Editing an antibody against an HxlR-type helix-turn-helix protein

The target is an HxlR-type helix-turn-helix protein from Enterococcaceae, possibly just one domain of it.

Target sequence: METKKINYTLCPKFEKAFSILGKKWNGLIIDVLLEEHGQRFVELSKTIPMLSDRVLAERLKELEEEQIVKKEEHLYVLTDKGVALQESFASVKRWSEEWCDAKEA

Starting antibody Fv: VH: EVQLQQSGAEIVRSGASVKLSCAASGFTSTEYFMHWVKQRPEQGLEWIGWITIDYGVTAYAPKFQGKATMTADTSSNTAYLQLSRLTSEDTAVYFCNGRDLVEVSGPFDYWGQGTTLTVSS VL: DVLMTQTPLSLPVSLGDQASISCRSSQSLLGRTGKNRLEWYLQKPGQSPKLLIYKASNRQSGVPDRFSGSGSGTDFTLKISRVEAEDLGVYYCFQNLRLPYTFGGGTKLEIK

Computed backbone of the complex, before any changes:
């Protein structure tokens, strides 16, 4: 029997988007900044309590490299690329409110 | 002095389109949101959406998708609100509101004077 | 959409009275940052709205200390400790946590 090659042809841009948004903590960091633009590092650290400062610093550097976040003076802010995620995150939040159960922990 | 100057009152026929403007002066940056707000006397205030002045990123309330189109001209620091397929329901005062979200002593909050739009049949 | 319900719709007062305006939201406005994304605006007759209170309890620069905001989650209150003539107009609550952003229906503060 010939092994049939399964070729998943995904949109390269969509794959890129999820390589960023699917990484643990990136969505939560972006969500905090969408809620309140301009956060000091220590404020972000306190808002996401399970996220260590070392990992937070790593993720912020990666988000800056992707031009989603920028640092102005002492504040991390979203770029316009980051701000463009607002409506997408609103949709995910509505979905999560209906379909996800957070109270079982 | 920081100021938002909106375009003058408009009387427009049903079915037509109109483009309202909001020009910012005295602002030190173009890194802010311009919100648009509709006010009908019996219905209070309605949020239409926001636009970023720099690159024109938008968010719309679903009620206004297809009705409203927001654009911005970064070089003139001016935001525009276009309303299409006008009906009597579009008769209102339209405000622009400039907001920066960095809140050390409070967000900046600047309002235009409002533009009255009247849709005639 | 987050429904914002203000009470009362009209609040007649005498000058010098204490006034209290309620705003209830259909969903919690307590954000991930631990802040309630609830604002209060005053629109005086013939004028644009003006921000009074942000994040439920913080007075905007230039707002007199007779204005205070309180509450959390779904129930919020604006209090005016001693009403002055310049305080008359329509008060709106506003949530900016969840798209689409929404206003309350307004409370008209007027002289008896």
């Amino acid at each position: 029997m010939e092994t049939k090659k399964i070729n998943y042809t995904l949109c390269p841009k969509f794959e890129k988007a999820f390589s960023i948004l699917g990484k643990k903590w990136n969505g939560l960091i972006i969500d905090v900044l969408l809620e309140e633009h301009g956060q000091r590092f220590v404020e972000l650290s306190k808002t996401i309590p399970m996220l260590s400062d070392r990992v937070l610093a790593e993720r912020l550097k990666e988000l800056e490299e992707e031009q989603i976040v920028k640092k102005e003076e002492h504040l991390y802010v979203l770029t316009d690329k980051g701000v463009a995620l607002q409506e997408s995150f609103a949709s995910v939040k509505r979905w999560s409110e209906e379909w996800c159960d957070a109270k079982e922990a | 002095e920081v100021q938002l100057q909106q375009s003058g009152a408009e009387i427009v026929r049903s079915g037509a389109s109109v483009k309202l403007s909001c020009a910012a002066s005295g602002f030190t940056s173009t890194e802010y949101f311009m919100h648009w707000v509709k006010q009908r006397p019996e219905q209070g205030l309605e949020w239409i959406g926001w636009i970023t002045i720099d690159y024109g990123v938008t968010a719309y309330a679903p009620k206004f998708q297809g009705k409203a189109t927001m654009t911005a001209d970064t070089s003139s620091n001016t935001a525009y609100l276009q309303l299409s397929r006008l009906t009597s329901e579009d008769t209102a005062v339209y405000f622009c509101n400039g907001r920066d979200l960095v809140e050390v002593s409070g967000p900046f909050d600047y309002w235009g004077q409002g533009t009255t739009l009247t849709v005639s049949s | 959409d987050v429904l914002m319900t203000q009470t009362p719709l009209s609040l007649p007062v005498s000058l010098g009275d204490q006034a209290s305006i309620s705003c209830r939201s259909s969903q919690s406005l307590l954000g991930r940052t631990g802040k309630n994304r609830l604002e209060w605006y005053l629109q005086k007759p013939g004028q644009s709205p003006k921000l009074l209170i942000y994040k439920a309890s913080n007075r905007q620069s230039g707002v007199p200390d007779r204005f205070s905001g309180s509450g959390s989650g779904t129930d919020f209150t604006l209090k005016i400790s001693r009403v002055e003539a310049e305080d008359l107009g329509v008060y709106y609550c506003f949530q900016n946590l969840r798209l689409p952003y929404t206003f309350g229906g307004g409370t008209k503060l007027e002289i008896k």

The site spans a helix carrying Asp31, Val32 and Glu35, a loop from Glu36 to Gln39, a strand with Val77 and Leu78, and a helix running from Asp80 past Val83 and Gln86 to Glu97. Numbering is sequential along each chain. Antibody residues are marked heavy-chain or light-chain, and unmarked residues are the target's. All structures and binding outcomes here are computational predictions, and none has been measured. Each mutant is compared with the current lead, initially the starting antibody.

The first mutant combines heavy-chain Thr58Lys and Val102Met. The threonine grazes Glu87, while the valine brushes His37, Gly38 and Leu75. It ranks far lower. No reliable binding pose emerges, and such faint original contacts do not explain why.

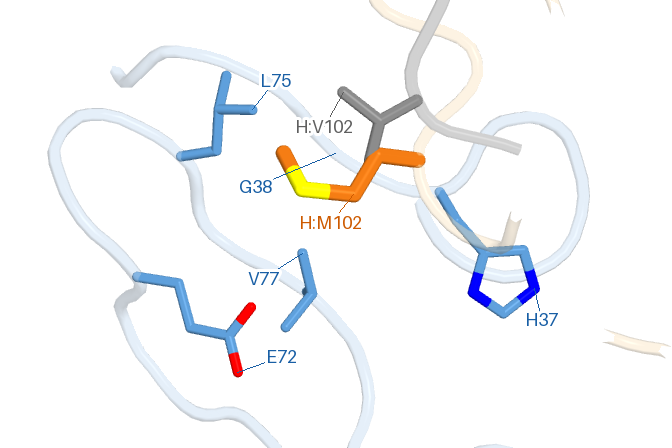
Heavy-chain Val102Met is laid onto the earlier pose near His37, Gly38 and Leu75, with the old side chain gray, the new one orange and target residues blue. Throughout, dashed lines are the polar contacts of just the one model drawn; the discussion ignores those that don't recur across predictions.

Next come heavy-chain Val57Ala, at a residue resting against Asp80, Val83 and Ala84, and light-chain Leu97Phe, at one resting against Glu35. The pair ranks much lower, and the model cannot place it with confidence. Shrinking the valine may leave a gap, or the phenylalanine may crowd its neighbours.

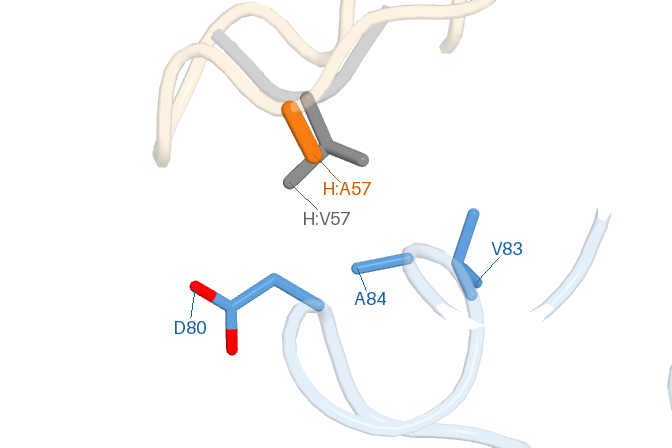
Heavy-chain Val57Ala is shown with Asp80, Val83 and Ala84.

Heavy-chain Glu31Lys replaces a residue that forms a salt bridge with Lys70 but lies near the like-charged Glu72. Its companion, light-chain Arg32Met, replaces one touching Leu28 and Val32, with a backbone hydrogen bond to Glu35. This mutant ranks higher and becomes the current lead. The methionine keeps that bond and lies against Asp31 and Val32, where an uncharged, flexible chain may fit better. The new lysine faces Lys70, an apparent repulsion, so the contacts explain the gain only partly.

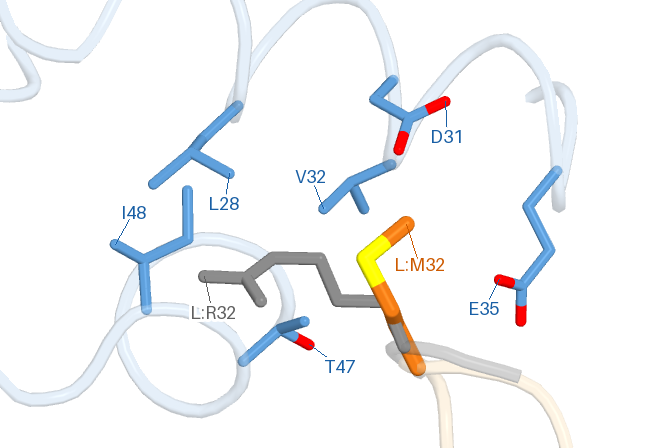
Light-chain Arg32Met is shown with Leu28, Asp31, Val32 and Glu35.

In the current lead, heavy-chain Val102 touches Val77 and light-chain Arg37 pairs with Glu36. Heavy-chain Val102Trp with light-chain Arg37Tyr ranks lower. The tryptophan adds a backbone-to-backbone hydrogen bond with His37, and the tyrosine lies against Glu35 and hydrogen-bonds to Glu36. However, the salt bridge is gone, and heavy-chain Tyr55 and Val57 each lose a contact with Asp80. These losses may outweigh the gains.

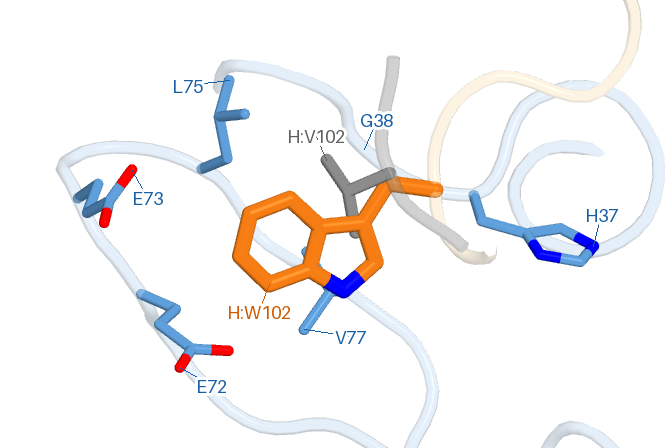
Heavy-chain Val102Trp is shown with His37, Gly38 and Val77.

Light-chain Thr33Met alters a residue that hydrogen-bonds to Glu35 through both backbone and side chain, and light-chain Arg98Lys alters one that pairs with Glu97 near Lys93. The ranking falls. The lysine keeps the salt bridge, and the methionine reaches Val32, Glu36, Gln39 and Thr47 but retains only the backbone bond to Glu35. Broader contact may be poor compensation for the threonine's hydroxyl.

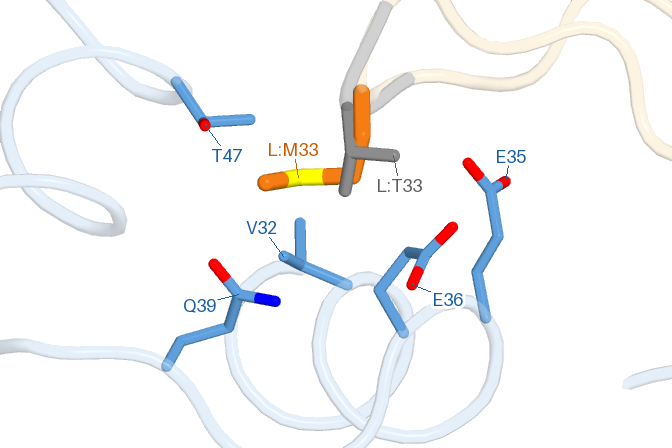
Light-chain Thr33Met is shown with Val32, Glu35, Glu36, Gln39 and Thr47.

Heavy-chain Thr52 hydrogen-bonds to Asp80, and light-chain Lys55 forms a salt bridge with Glu36. The mutant carrying heavy-chain Thr52Ile and light-chain Lys55Trp ranks lower. Neither new residue keeps a stable contact, and the antibody shifts, taking heavy-chain Trp50 from Val83 and Gln86 over to His37. Hydrophobic side chains are probably poor substitutes for partners of these carboxylates.

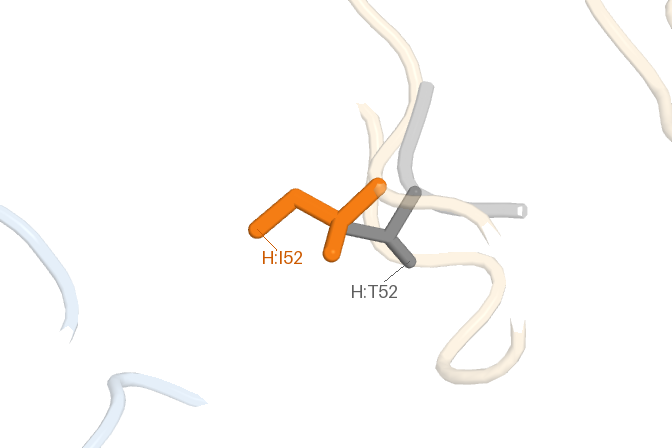
Heavy-chain Thr52Ile is shown with the old binder laid onto the new pose and no target residue close enough to draw.

Heavy-chain Thr58Tyr changes the residue grazing Glu87, while light-chain Met32Arg restores the original residue over Asp31 and Val32. This combination ranks far lower. The arginine gains a salt bridge with Asp31, the tyrosine still hardly reaches Glu87, and heavy-chain Tyr55 loses its backbone bond to Asp80. The reversal may contribute, but the size of the drop also casts suspicion on the tyrosine.

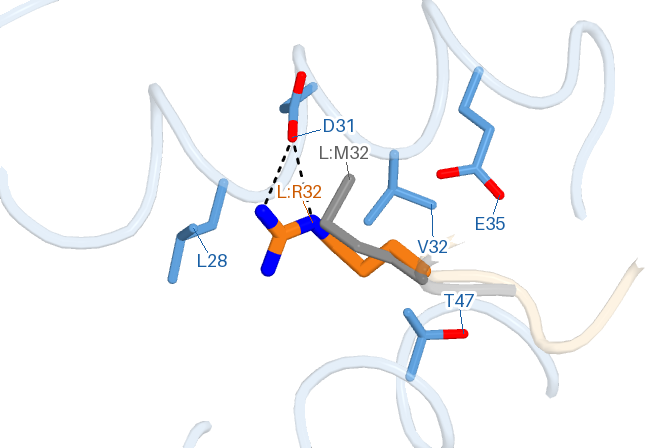
Light-chain Met32Arg is shown with Asp31, Val32 and Glu35.

Light-chain Gln27Leu, at a residue just brushing Glu97, is paired with light-chain Arg37Lys, at a salt-bridge partner of Glu36. The ranking is essentially unchanged, so the current lead stays. The leucine makes no lasting contact, while the lysine preserves the bridge and adds a hydrogen bond to the backbone of Glu35. Either positive side chain seems to serve here.

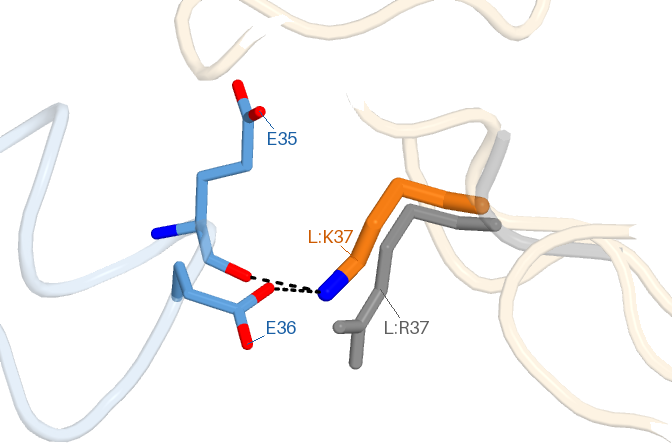
Light-chain Arg37Lys is shown with Glu35 and Glu36.

Heavy-chain Tyr55Gly removes a ring lying against Asp80, from a residue whose backbone also bonds to it. Alongside comes heavy-chain Val102Trp, at the Val77 contact. The mutant ranks higher, and both edits enter the current lead. The glycine scarcely touches Asp80, and the tryptophan now lies against His37. Since the same tryptophan appeared in a lower-ranking mutant, context seems to matter, and the glycine may give the antibody room to accommodate it.

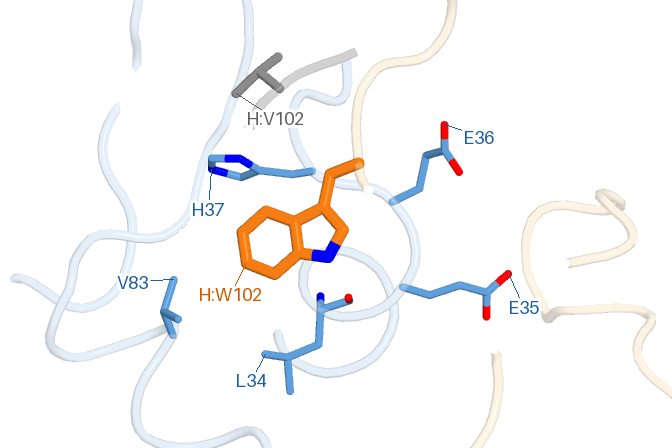
Heavy-chain Val102Trp is shown near His37 and Val83, with the old binder laid onto the new pose.

Heavy-chain Ser105Arg, at a position with no regular target contact, accompanies light-chain Arg37Tyr, at the Glu36 salt bridge. The result ranks about level, and neither edit is kept. The new arginine finds no partner. The tyrosine hydrogen-bonds to Glu35 and Glu36, while light-chain Lys35 picks up a salt bridge with Glu36, which may make the exchange roughly even.

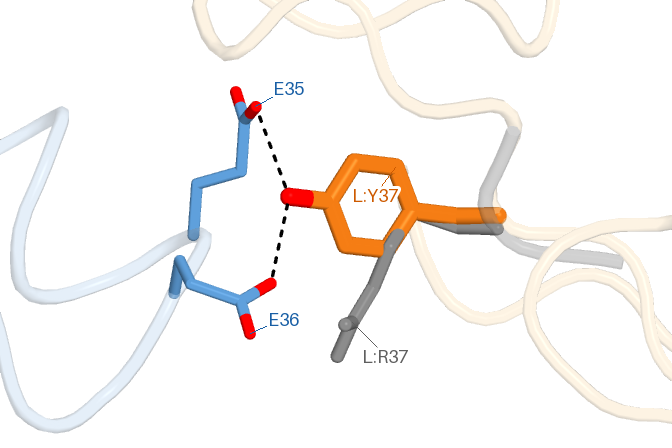
Light-chain Arg37Tyr is shown with Glu35 and Glu36.

Heavy-chain Gly55Asn and Thr58Arg change residues that only skim Asp80 and Glu87, respectively. Together they rank far lower. The asparagine settles against Asp80 as heavy-chain Val57 loses its contact there, and the arginine forms no salt bridge with Glu87. Lysine, tyrosine and arginine in place of heavy-chain Thr58 have all accompanied steep drops, suggesting that the threonine helps shape its loop, though it is never changed alone.

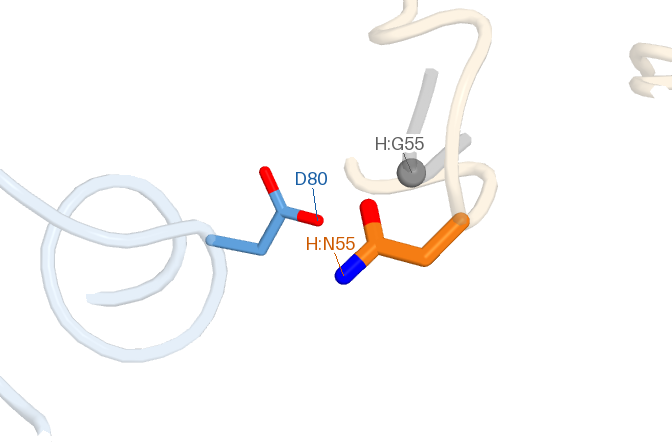
Heavy-chain Gly55Asn is shown with Asp80.

Heavy-chain Gly55Gln, at the edge of Asp80, comes with light-chain Arg98Ile, at the residue bridging to Glu97 near Lys93. This mutant ranks lower. The glutamine touches Asp80 and restores the backbone bond, but the isoleucine loses hold of the target. The missing salt bridge could be responsible, as could renewed bulk in place of the glycine.

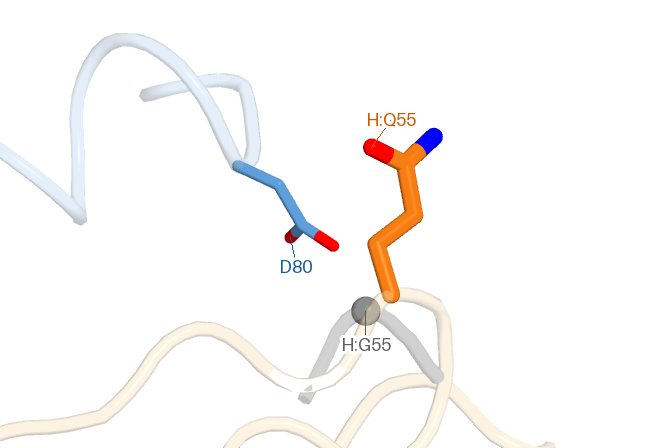
Heavy-chain Gly55Gln is shown with Asp80.

Light-chain Gly31 sits at the fringe of Glu35, and light-chain Leu99 rests on Gln86 and Ala90. With light-chain Gly31Glu and Leu99Met, the design ranks much lower and has no dependable pose. A new carboxylate beside Glu35 could be repelled, although losing the glycine's flexibility or the leucine's shape might also matter.

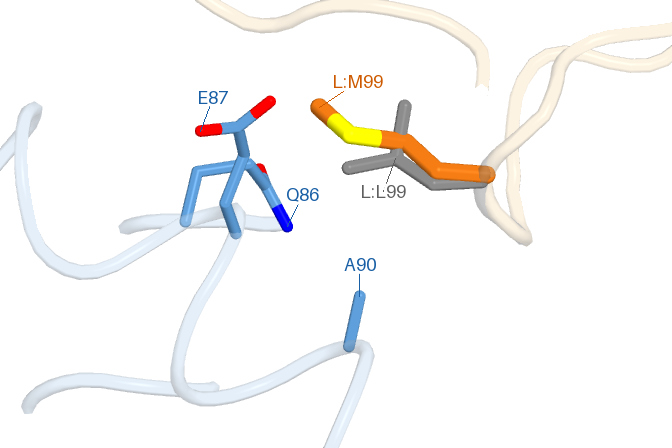
Light-chain Leu99Met is laid onto the earlier pose beside Gln86, Glu87 and Ala90.

Heavy-chain Phe33Arg replaces a ring covering Val83, and light-chain Arg37Gly strips away a partner of Glu36. The ranking drops sharply. The arginine hydrogen-bonds to Gln86 instead, and the glycine makes no lasting contact, though light-chain Lys35 again pairs with Glu36. Trading hydrophobic cover on Val83 for a charge is a plausible cost, as is the space the glycine leaves.

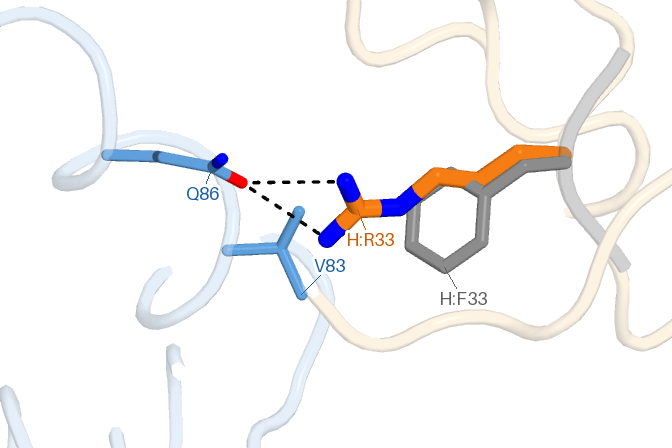
Heavy-chain Phe33Arg is shown with Val83 and Gln86.

Heavy-chain Leu101Arg changes a residue with no consistent contact in the current lead, and light-chain Arg37Tyr again changes the partner of Glu36. This pair ranks higher and becomes the current lead. The arginine forms a salt bridge with Asp80 and hydrogen-bonds to the backbones of Leu78 and Thr79. The tyrosine bonds to Glu35 and Glu36, and heavy-chain Trp102 gains backbone bonds with His37 and Gly38. The arginine, able to satisfy several acceptors at once, is the likelier contributor, since the tyrosine brought no gain in earlier pairings, but neither is tested alone.

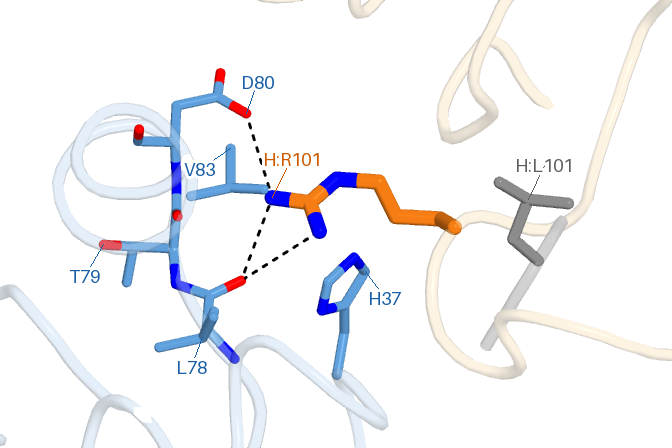
Heavy-chain Leu101Arg is shown with Leu78, Thr79 and Asp80, with the old binder laid onto the new pose.

Light-chain Lys55Asn and Leu99Thr shorten residues contacting Glu36 and Gln86, respectively. The mutant ranks far lower. The asparagine no longer reaches the target, and the threonine only skims Gln86, Ala90 and Arg94. Light-chain Lys35 takes up Glu36, but heavy-chain Phe33 leaves Val83 and heavy-chain Arg101 loses its bond to Thr79, suggesting a wider loosening.

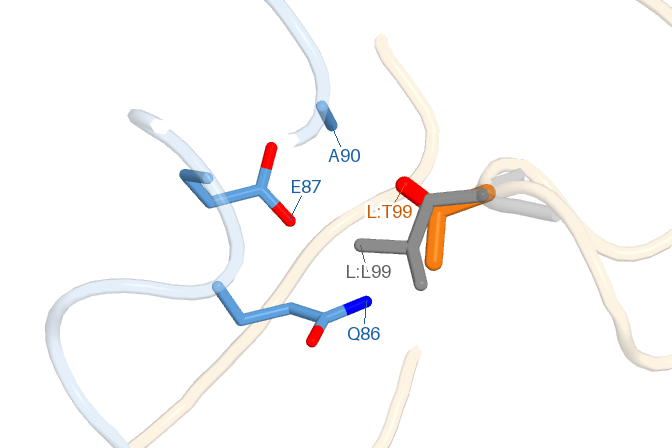
Light-chain Leu99Thr is shown with Gln86, Glu87 and Ala90.

Heavy-chain Glu103Gln neutralizes a like charge near Glu36, while light-chain Thr33Phe replaces the residue doubly bonded to Glu35. The outcome is a much lower ranking. The glutamine hardly touches Glu36. The phenylalanine spreads over Val32, Glu35, Glu36, Gln39 and Thr47 but makes neither hydrogen bond, and heavy-chain Arg101 loses its bond to Thr79. As with methionine here, extra surface probably cannot replace the polar attachment.

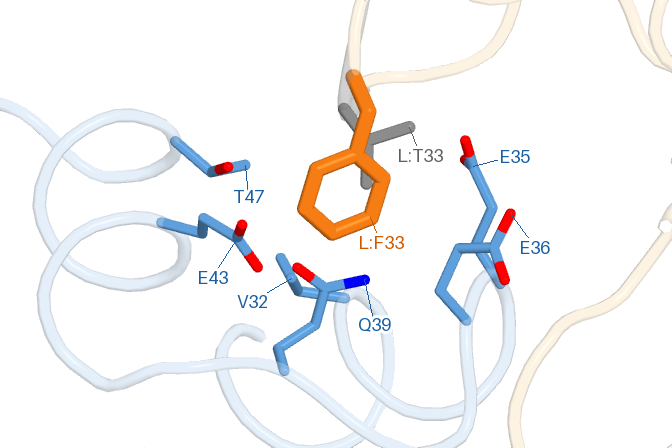
Light-chain Thr33Phe is shown with Val32, Glu35, Glu36, Gln39 and Thr47.

The best design carries heavy-chain Glu31Lys, Tyr55Gly, Leu101Arg and Val102Trp, plus light-chain Arg32Met and Arg37Tyr. It ranks far higher than the start, with a confidently predicted interface.

Final sequence: VH: EVQLQQSGAEIVRSGASVKLSCAASGFTSTKYFMHWVKQRPEQGLEWIGWITIDGGVTAYAPKFQGKATMTADTSSNTAYLQLSRLTSEDTAVYFCNGRDRWEVSGPFDYWGQGTTLTVSS VL: DVLMTQTPLSLPVSLGDQASISCRSSQSLLGMTGKNYLEWYLQKPGQSPKLLIYKASNRQSGVPDRFSGSGSGTDFTLKISRVEAEDLGVYYCFQNLRLPYTFGGGTKLEIK

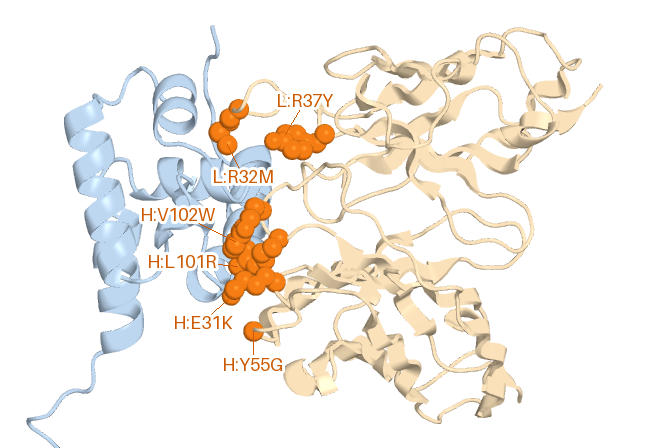
The final complex shows the target in pale blue and the antibody in pale orange, with side chains that differ from the start as orange spheres.

The predictions favor well-placed polar partners for this target's acidic residues. Heavy-chain Arg101 engages Asp80 and the neighbouring backbone, while light-chain Thr33, Tyr37 and Lys55 supply hydroxyls and a positive charge to Glu35 and Glu36. They also favor hydrophobic cover, with heavy-chain Phe33, Trp50 and Val57 around Val83, light-chain Met32 on Val32 and light-chain Leu99 against Gln86. Heavy-chain Trp102 fits along the His37 loop in designs that also carry heavy-chain Gly55.

Because the edits come in pairs, the cautions are inferences too. The predictions argue against enlarging heavy-chain Thr58, replacing light-chain Thr33 with hydrophobic bulk, giving up the light-chain Lys55 salt bridge, thinning the cover on Val83 or adding an acid beside Glu35. Extra contacts alone are a poor guide, since several lower-ranking mutants gain them while losing hydrogen bonds or salt bridges.